The target is RfaH, a bacterial transcriptional activator. The site is a surface of strands and loops bordered by a helix, mixing aromatic and aliphatic side chains with polar ones.

Target sequence: MKHWYVVYTQANGENLAALHLRRQGYEVYLPRYSKVVSHARYLKKVLRPLFQRYLFVSLDIETELWRSINNTLGVTHLVSGGDKPVPVPDSIVEQLQSREDDYGLIPLAEPRFTPGQQLEVVDGPLALSNVLFKKLTDNERVVVLIELLGREVQATIPIKSVAAA

Starting nanobody: EVQLVESGGGLVQAGGSLRLFCAASGFTFSSSAMAWLRQAPGKRREWVALISSTGVAVFADSVKDRFTISRDNAKNTVSLQMNSLKPEDTAIYFCARLDDDGEFLWGQGTQVTVSS

Modelled complex:
């Protein structure tokens, strides 16, 4: 009956396409993650599509006027294999949805560390230090807590530079 | 010129393993999502696995826990490790890209045949 299909959007049009498809009554899934970017003198968290220029739409291609999707603002076309849209197995969409955190975002690194977990720094200027994991800042860096001269200090270091102690 | 070249297919006995490779060129591989699809004789092409540019991987139920997808952004390759193969896995396997510049594009495919 209804199946999931892939929509190819206009450049940077993923949110626009999702908005207008939902306004037409379609069920839409746009998986996203958070990324920390540098903006002027501070770090900013932004949301990005997990699959740039793609989103999923649930529809019954036998009973719905699915060709109207291609005329939706932000949409380039449904992804097709020949004359019909190509269905995506429900399990692929379900796996993505099941990975969402409480904010509806997909974590990029599998959680390897829990807050407060002891890590060892394996390269860089802090090598051989023991630190406590606080959080990920993005898919490449972690915030850790280090004791220096009786004080607890935060540092942001590459995730590749740490290992479980 | 965009190219997706699959390799590693062949004949394998049921229960065996096979590793497929896809070499990609002509586009920005590190920012593209990649997929493996397959087409069995007389059947429609179906999704097998999908991996985001950031390494998030998902699978069709039929191959979950048996197949692993990985990517090497330094070598512009994506691979599919197939374990515990079944005769039902017999198909032509296609590498595909989901890119910000182009349409959904397929390679030529590589044949996998699983004998009982």
């Amino acid at each position: 009956m209804k199946h999931w299909y892939v929509v190819y959007t206009q450049a940077n049009g993923e949110n626009l396409a999702a908005l207008h498809l939902r306004r037409q009554g379609y069920e839409v899934y746009l998986p996203r993650y958070s990324k920390v970017v540098s903006h002027a003198r501070y770090l900013k968290k932004v949301l990005r599509p997990l699959f740039q220029r793609y989103l999923f739409v649930s529809l019954d291609i036998e009973t719905e006027l699915w060709r109207s999707i291609n005329n939706t603002l932000g949409v380039t076309h449904l992804v097709s294999g020949g004359d019909k849209p190509v269905p995506v197995p429900d399990s692929i969409v379900e796996q993505l949805q099941s990975r969402e955190d409480d904010y509806g975002l997909i974590p990029l690194a599998e959680p390897r560390f829990t807050p407060g977990q002891q890590l060892e720094v394996v390269d860089g200027p802090l090598a051989l230090s023991n630190v406590l994991f606080k959080k990920l800042t993005d898919n490449e860096r972690v915030v850790v807590l280090i004791e220096l001269l009786g004080r607890e200090v935060q540092a942001t270091i590459p995730i590749k530079s740490v290992a479980a102690a | 010129e965009v190219q997706l070249v699959e390799s590693g297919g062949g004949l394998v006995q049921a229960g065996g393993s096979l590793r497929l490779f896809c070499a990609a060129s002509g586009f920005t591989f590190s920012s593209s999502a990649m997929a493996w699809l397959r087409q069995a004789p007389g059947k429609r092409r179906e999704w097998v696995a999908l991996i985001s540019s950031t390494g998030v991987a998902v699978f069709a139920d039929s191959v979950k826990d048996r197949f692993t997808i990985s990517r090497d952004n330094a070598k512009n390759t994506v691979s599919l490790q197939m374990n515990s193969l079944k005769p039902e896995d017999t198909a032509i396997y296609f590498c595909a890209r989901l890119d910000d510049d182009g349409e959904f594009l397929w390679g030529q495919g590589t044949q996998v045949t699983v004998s009982s």

Residues are numbered sequentially along each chain, not by an antibody scheme. All structures and binding outcomes here are computed predictions, not measurements. Each round makes substitutions in the reference, the best binder so far, which begins as the starting nanobody.

Q: What's the verdict on V56W/R97I? Binder Val56 in CDR2 packs against target Leu50, Arg99 and Ile106, while Arg97 in CDR3 grazes target Tyr54.

A: Strongly unfavourable, with much weaker predicted binding. The variant finds no reliable pose. Tryptophan may be too bulky for valine's place, though losing the arginine could also matter.

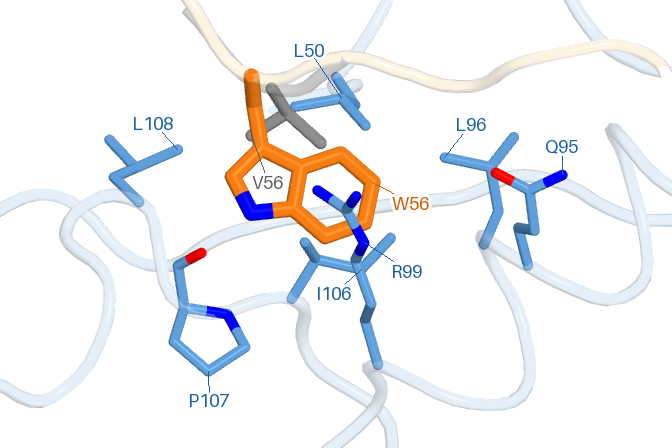
V56W overlaid near target Leu50, Arg99 and Ile106, with the old side chain gray, the new one orange and target residues blue. Throughout, dashed lines are the polar contacts of just the one model drawn; some don't hold up in repeat predictions, and the text doesn't count them.

Q: Is D99Y/D100K likely to gain or lose affinity? In CDR3, Asp99 brushes target Tyr8 and Tyr54, and Asp100 rests on target Gln52.

A: Likely to lose affinity. The new tyrosine only skims target Tyr54, and the lysine leaves Gln52 for a faint contact with target His77. Replacing two short acidic side chains with larger ones may unsettle the loop.

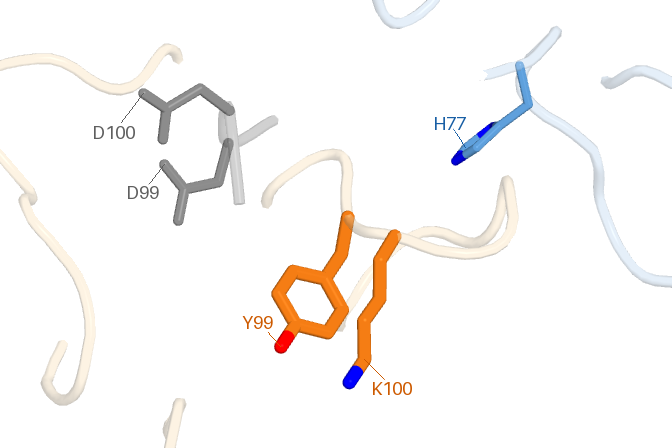
D99Y/D100K shown with target His77.

Q: Does S30K/I51L affect binding? Ser30 in CDR1 has no lasting target contact, and Ile51 in CDR2 just reaches target Phe51.

A: It seems to: predicted binding improves, and this variant becomes the reference. Binder Lys30 makes no lasting contact either, and Leu51 touches the target as lightly as before, so the contacts don't explain the gain.

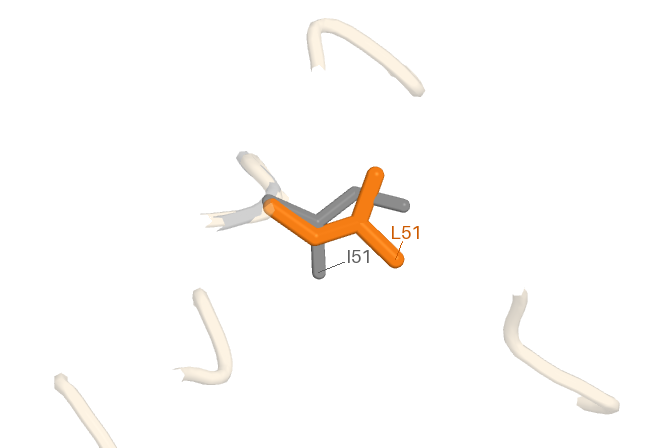
I51L, with no target residue close enough to draw.

Q: Does D99I/E103Q hold onto the target as well as the reference? Both positions are in CDR3: Asp99 lightly touches target Tyr8, Gln52 and Tyr54, and Glu103 brushes target Tyr8, Tyr54 and His77.

A: No, it is predicted to hold on far less well. Binder Ile99 gains a backbone hydrogen bond to target Tyr54, and Gln103 grazes target Ser80. However, binder Gly102 loses its backbone bond to target Tyr8, and binder Trp47 and Val56 lose packing on target Val6 and Arg99, respectively. The acidic residues may help position CDR3.

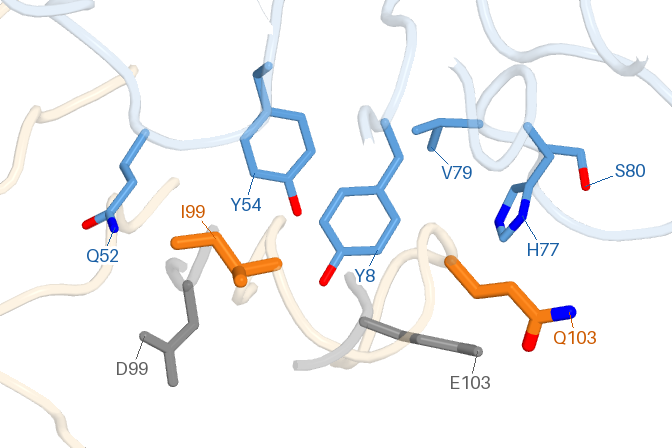
D99I/E103Q among target Tyr8, Gln52, Tyr54, His77 and Ser80.

Q: Does A57R/D99Q compromise binding? Ala57 in CDR2 hydrogen-bonds through its backbone to target Arg99, and binder Asp99 skims target Tyr8, Gln52 and Tyr54.

A: Yes, predicted binding is badly compromised. The backbone bond survives and the glutamine still brushes both tyrosines, but binder Val56 comes off target Arg99. A positive charge beside that arginine may be unwelcome, as may another loss of the binder's aspartate.

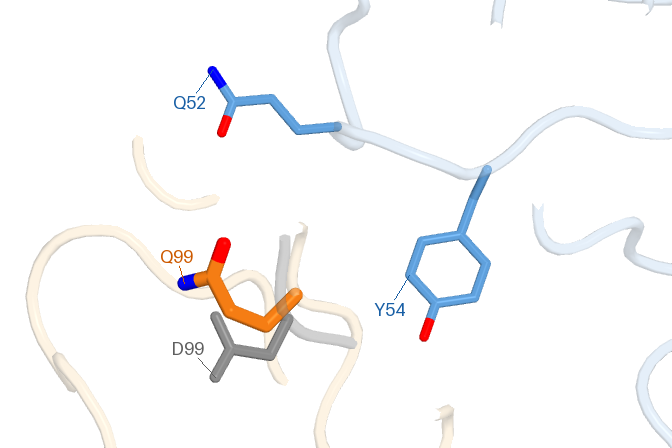
D99Q beside target Gln52 and Tyr54.

Q: Does S53T/F59G hurt or help? In CDR2, Ser53 makes no consistent target contact, and Phe59 bonds through its backbone to target Gln95.

A: It helps in the prediction, so both substitutions join the reference. Binder Thr53 stays clear of the target, and Gly59 keeps the backbone bond, which needs no side chain. In the framework, Asp61 gains a hydrogen bond to target Gln95 and Trp106 packs on target Val86. Binder Trp47, Val56 and Val58 give up packing on target Pro89, Arg99 and Ile92, respectively. The binder may settle differently against the helix, though neither substitution can be credited alone.

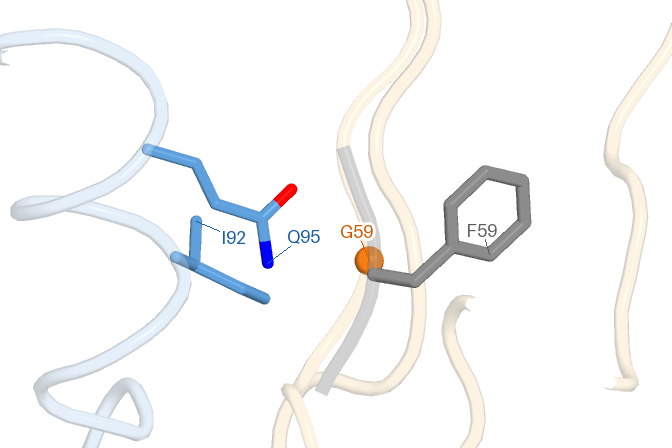
F59G beside target Ile92 and Gln95.

Q: How does V56F/F104L fare? Binder Val56 now sits against target Leu50 and Ile106, and Phe104 in CDR3 lies on target Tyr54 and Val79.

A: Very unfavourably, with much weaker computed binding. The new phenylalanine adds target Leu96 and Arg99, and CDR3 gains backbone bonds to target Tyr54 and Tyr8. Yet binder Leu104 packs only on Val79, while binder Asp100 and Trp106 leave target Gln52 and Val86. The extra contacts apparently cannot offset the lost packing.

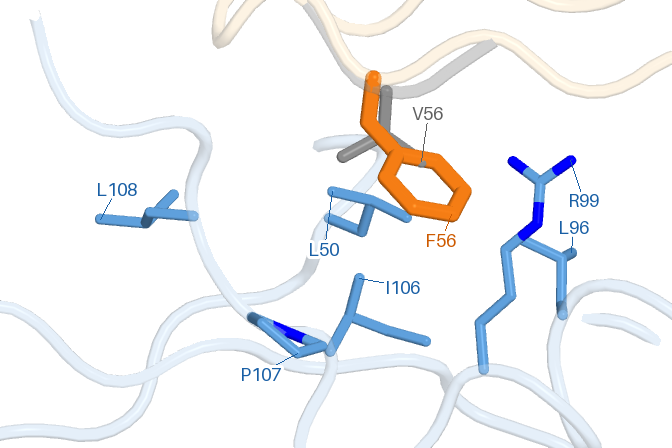
V56F among target Leu50, Leu96, Arg99 and Ile106.

Q: Should D100S/F104L gain or lose affinity? Binder Asp100 packs on target Gln52, and Phe104 on target Tyr54 and Val79.

A: It is expected to lose affinity. The serine keeps Gln52 and adds packing and a backbone bond with target Arg53. The leucine only grazes Tyr54 and Val79, and binder Trp106 loses target Gly81. A broad ring probably covers this patch better than a branched side chain.

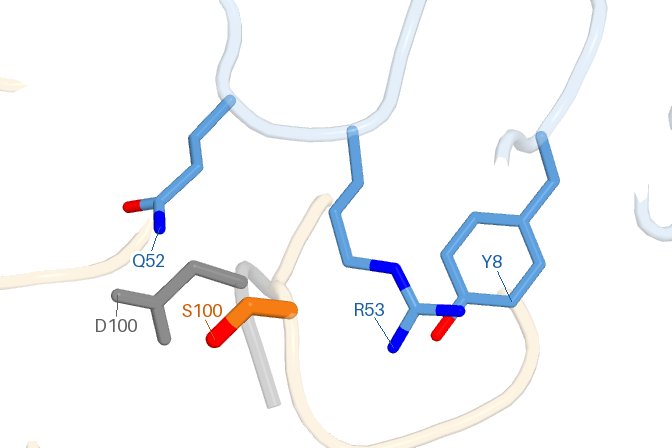
D100S near target Tyr8, Gln52 and Arg53.

Q: Does S52Y/G59L change how the binder binds? In CDR2, Ser52 nestles against target Leu50 and Phe51, and Gly59 makes the backbone bond to target Gln95.

A: It seems to: predicted binding weakens sharply, and the pose changes. The tyrosine packs on target His20, Gln24 and Thr72, hydrogen-bonding to His20 and the backbone of target Leu73. The leucine has no persistent contact. The serine's original spot may be too tight for a ring.

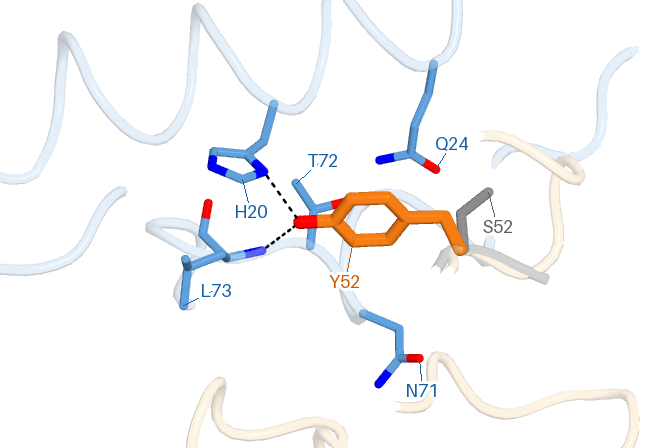
S52Y overlaid near target His20, Gln24, Thr72 and Leu73.

Q: Does S52T/T54R keep the reference's grip? Binder Ser52 contacts target Leu50 and Phe51, while Thr54, also in CDR2, packs on target Tyr33 and Leu108.

A: No, the modelled grip is far weaker, with no dependable pose. Even one added methyl may crowd position 52, or a long, charged arginine may suit the largely nonpolar patch poorly.

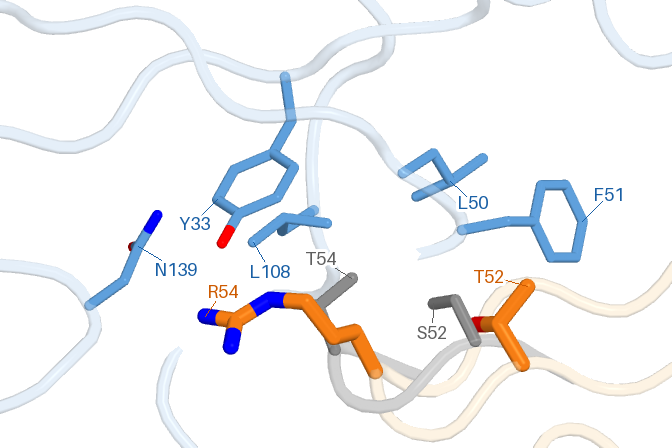
S52T/T54R with target Tyr33, Leu50, Phe51 and Leu108.

Q: Is binding compromised by A57S/G59Y? Binder Ala57 and Gly59 form backbone hydrogen bonds to target Arg99 and Gln95, respectively.

A: No, predicted binding is about the same, and the reference stays. Both bonds persist, consistent with their being main-chain contacts. Binder Val58 and Lys64 gain packing on target Gln95, but Asp61 loses its bond there, and binder Val56 trades target Ile106 for Arg99. These changes may roughly cancel.

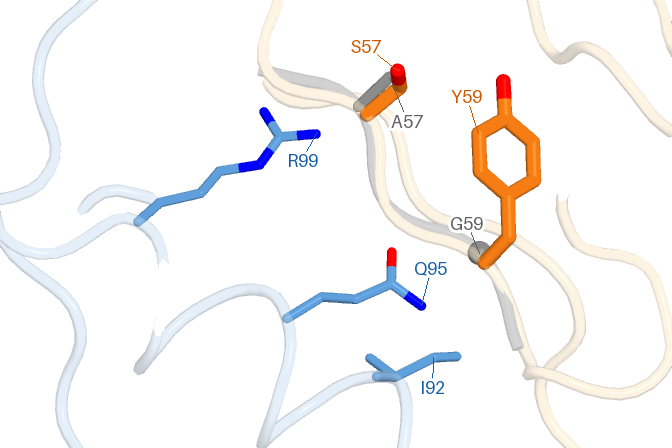
A57S/G59Y beside target Ile92, Gln95 and Arg99.

Q: Does G55D/G102S help or hurt? Gly55 in CDR2 has no regular target contact, and Gly102 in CDR3 bonds through its backbone to target Tyr8.

A: It hurts predicted binding greatly. The aspartate finds no partner, and the serine keeps the bond. Binder Asp100 gains target Arg53, but Phe104 slips off target Tyr54. Glycine allows backbone angles that strain other residues, so either loop may depend on it.

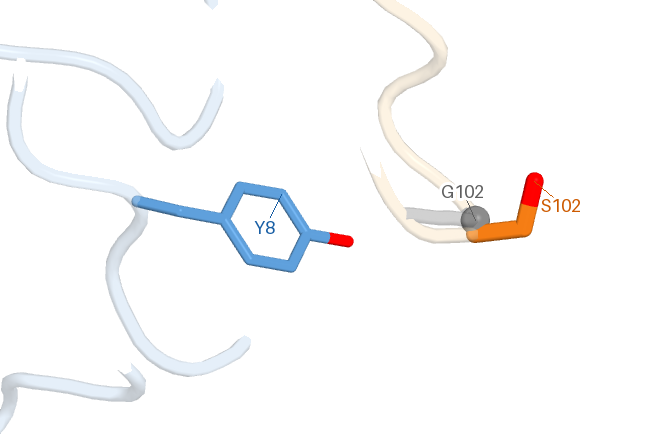
G102S beside target Tyr8.

Q: What's the verdict on L50Y/V58L? In CDR2, binder Leu50 packs against target Phe51 and Phe56, and Val58 against target Leu96.

A: Highly unfavourable: predicted binding is much weaker, and no convincing pose emerges. Both substitutions enlarge side chains at hydrophobic contacts, and tyrosine adds a hydroxyl, so overpacking is a plausible cause.

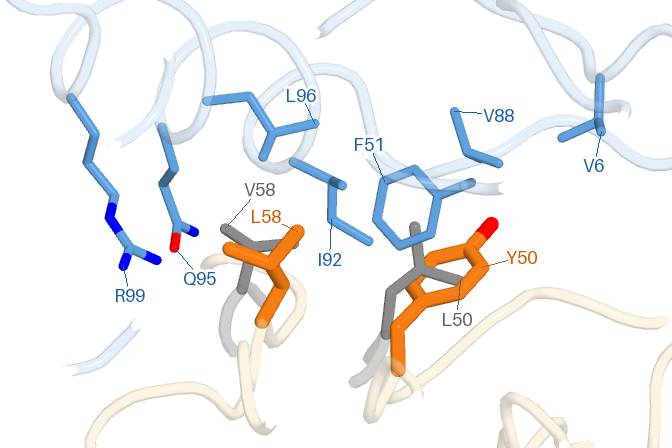
L50Y/V58L among target Val6, Phe51, Ile92 and Leu96.

Q: Is affinity likely to rise or fall with D99L/G102N? Binder Asp99 lightly touches target Tyr8, Gln52, Arg53 and Tyr54, and Gly102 makes the backbone bond to Tyr8.

A: It is likely to fall steeply, and the model cannot place the binder with confidence. Both positions also changed in earlier losing variants, suggesting that they support the shape of CDR3.

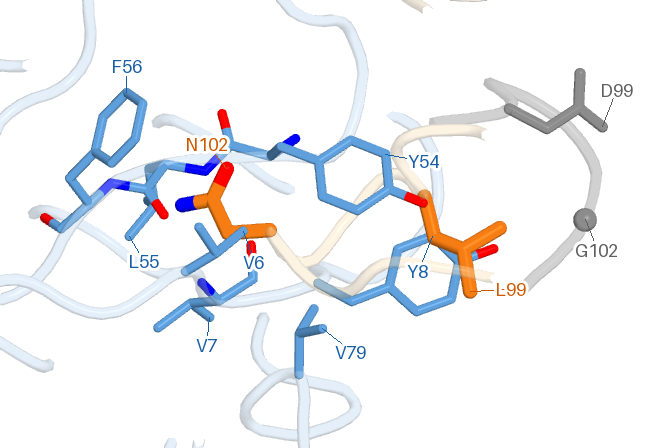
D99L/G102N overlaid near target Val6, Tyr8, Tyr54 and Val79.

Q: Does G55S/L98F affect binding? Binder Gly55 makes no lasting contact, while Leu98 in CDR3 packs on target Tyr54.

A: It seems to: computed binding weakens greatly. The serine stays out of contact, the phenylalanine reaches both target Phe51 and Tyr54, and binder Asp99 gains a backbone bond to Tyr54. Binder Asp100, however, loses target Gln52. The ring may displace CDR3, or CDR2 may again miss its glycine.

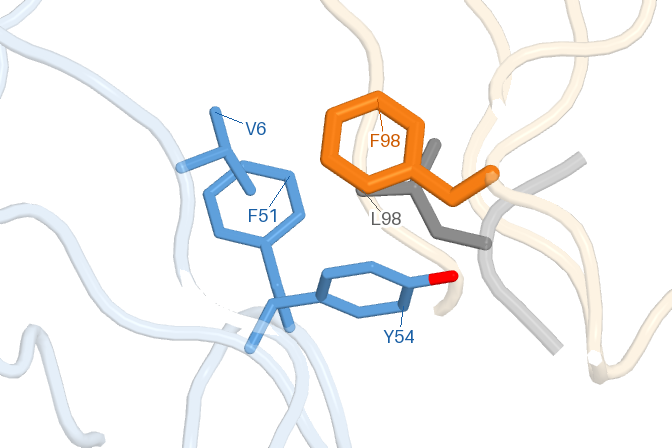
L98F near target Val6, Phe51 and Tyr54.

Q: Does L50I/F104L hold on as well as the reference? Binder Leu50 touches target Phe51 and Phe56, and Phe104 covers target Tyr54 and Val79.

A: No, it is predicted to hold on much less well. The isoleucine keeps only Phe51, and the leucine only Val79. Binder Asp100 and Trp106 also leave target Gln52 and Val86. New backbone bonds from CDR3 to target Tyr54 and His77, and binder Val58 packing on target Ile92, don't compensate. Side-chain shape seems to matter beyond hydrophobicity alone.

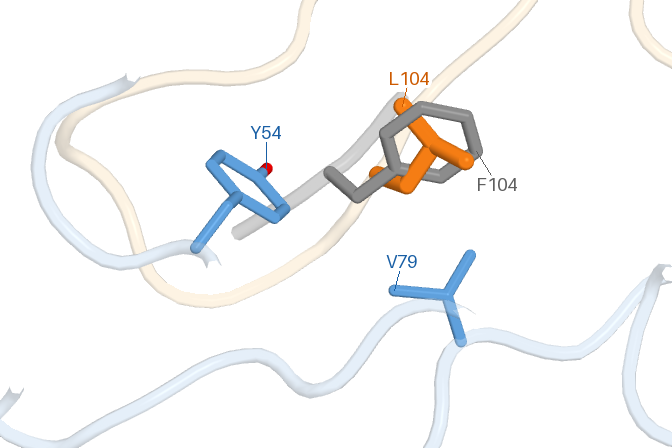
F104L beside target Tyr54 and Val79.

Q: Does T54V/V56M compromise binding? Binder Thr54 rests on target Tyr33 and Leu108, and Val56 on target Leu50 and Ile106.

A: Yes, predicted binding weakens. The new valine keeps threonine's partners, and the methionine adds target Arg99, so the contacts offer no clear explanation. The lost hydroxyl may matter, or the longer side chain at 56, where every enlargement has accompanied a loss.

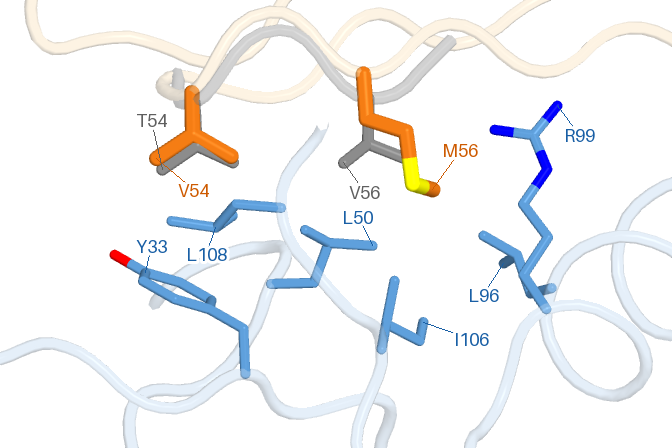
T54V/V56M among target Tyr33, Leu50, Arg99, Ile106 and Leu108.

The best design overall carries S30K/I51L/S53T/F59G. It has a confidently modelled interface and is predicted to bind better than the starting nanobody.

Final sequence: EVQLVESGGGLVQAGGSLRLFCAASGFTFKSSAMAWLRQAPGKRREWVALLSTTGVAVGADSVKDRFTISRDNAKNTVSLQMNSLKPEDTAIYFCARLDDDGEFLWGQGTQVTVSS

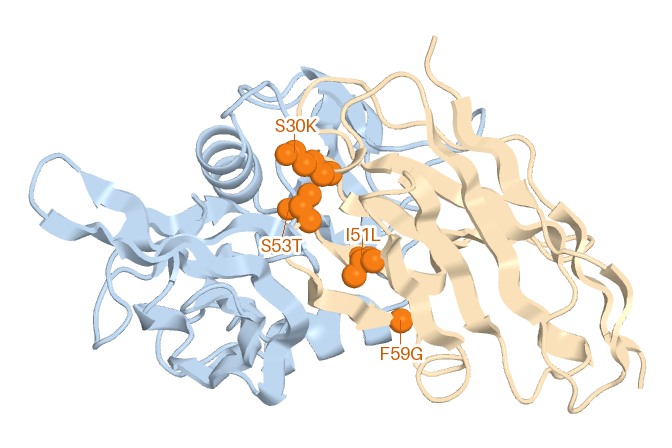
The whole final complex, with the target pale blue, the binder pale orange and side chains that differ from the start as orange spheres.

Q: What does this target want from a binder?

A: The predictions favor a compact CDR2. Binder Leu50 meets target Phe51 and Phe56, a small Ser52 fits against target Leu50 and Phe51, and Thr54 rests on target Tyr33 and Leu108. Valines at binder 56 and 58 cover target Leu50, Ile106 and Leu96. Binder positions 57 and 59 reach target Arg99 and Gln95 through the backbone, with room for glycine or a ring at 59.

In CDR3, they favor Leu98 on target Tyr54, an aromatic Phe104 across target Tyr54 and Val79, and Gly102 bonded to target Tyr8, with binder Asp99, Asp100 and Glu103 retained. The framework contributes too: Trp47 and Trp106 pack around target Val86, and Asp61 bonds to target Ser91 and Gln95.

They disfavor enlarging the packed CDR2 side chains, removing the CDR3 acids or the ring at 104, and replacing binder Gly55 or Gly102. Since substitutions always come in pairs, each single-position preference is an inference. Both predicted gains come from positions whose side chains touch the target little or not at all, while added contacts alone are a poor guide.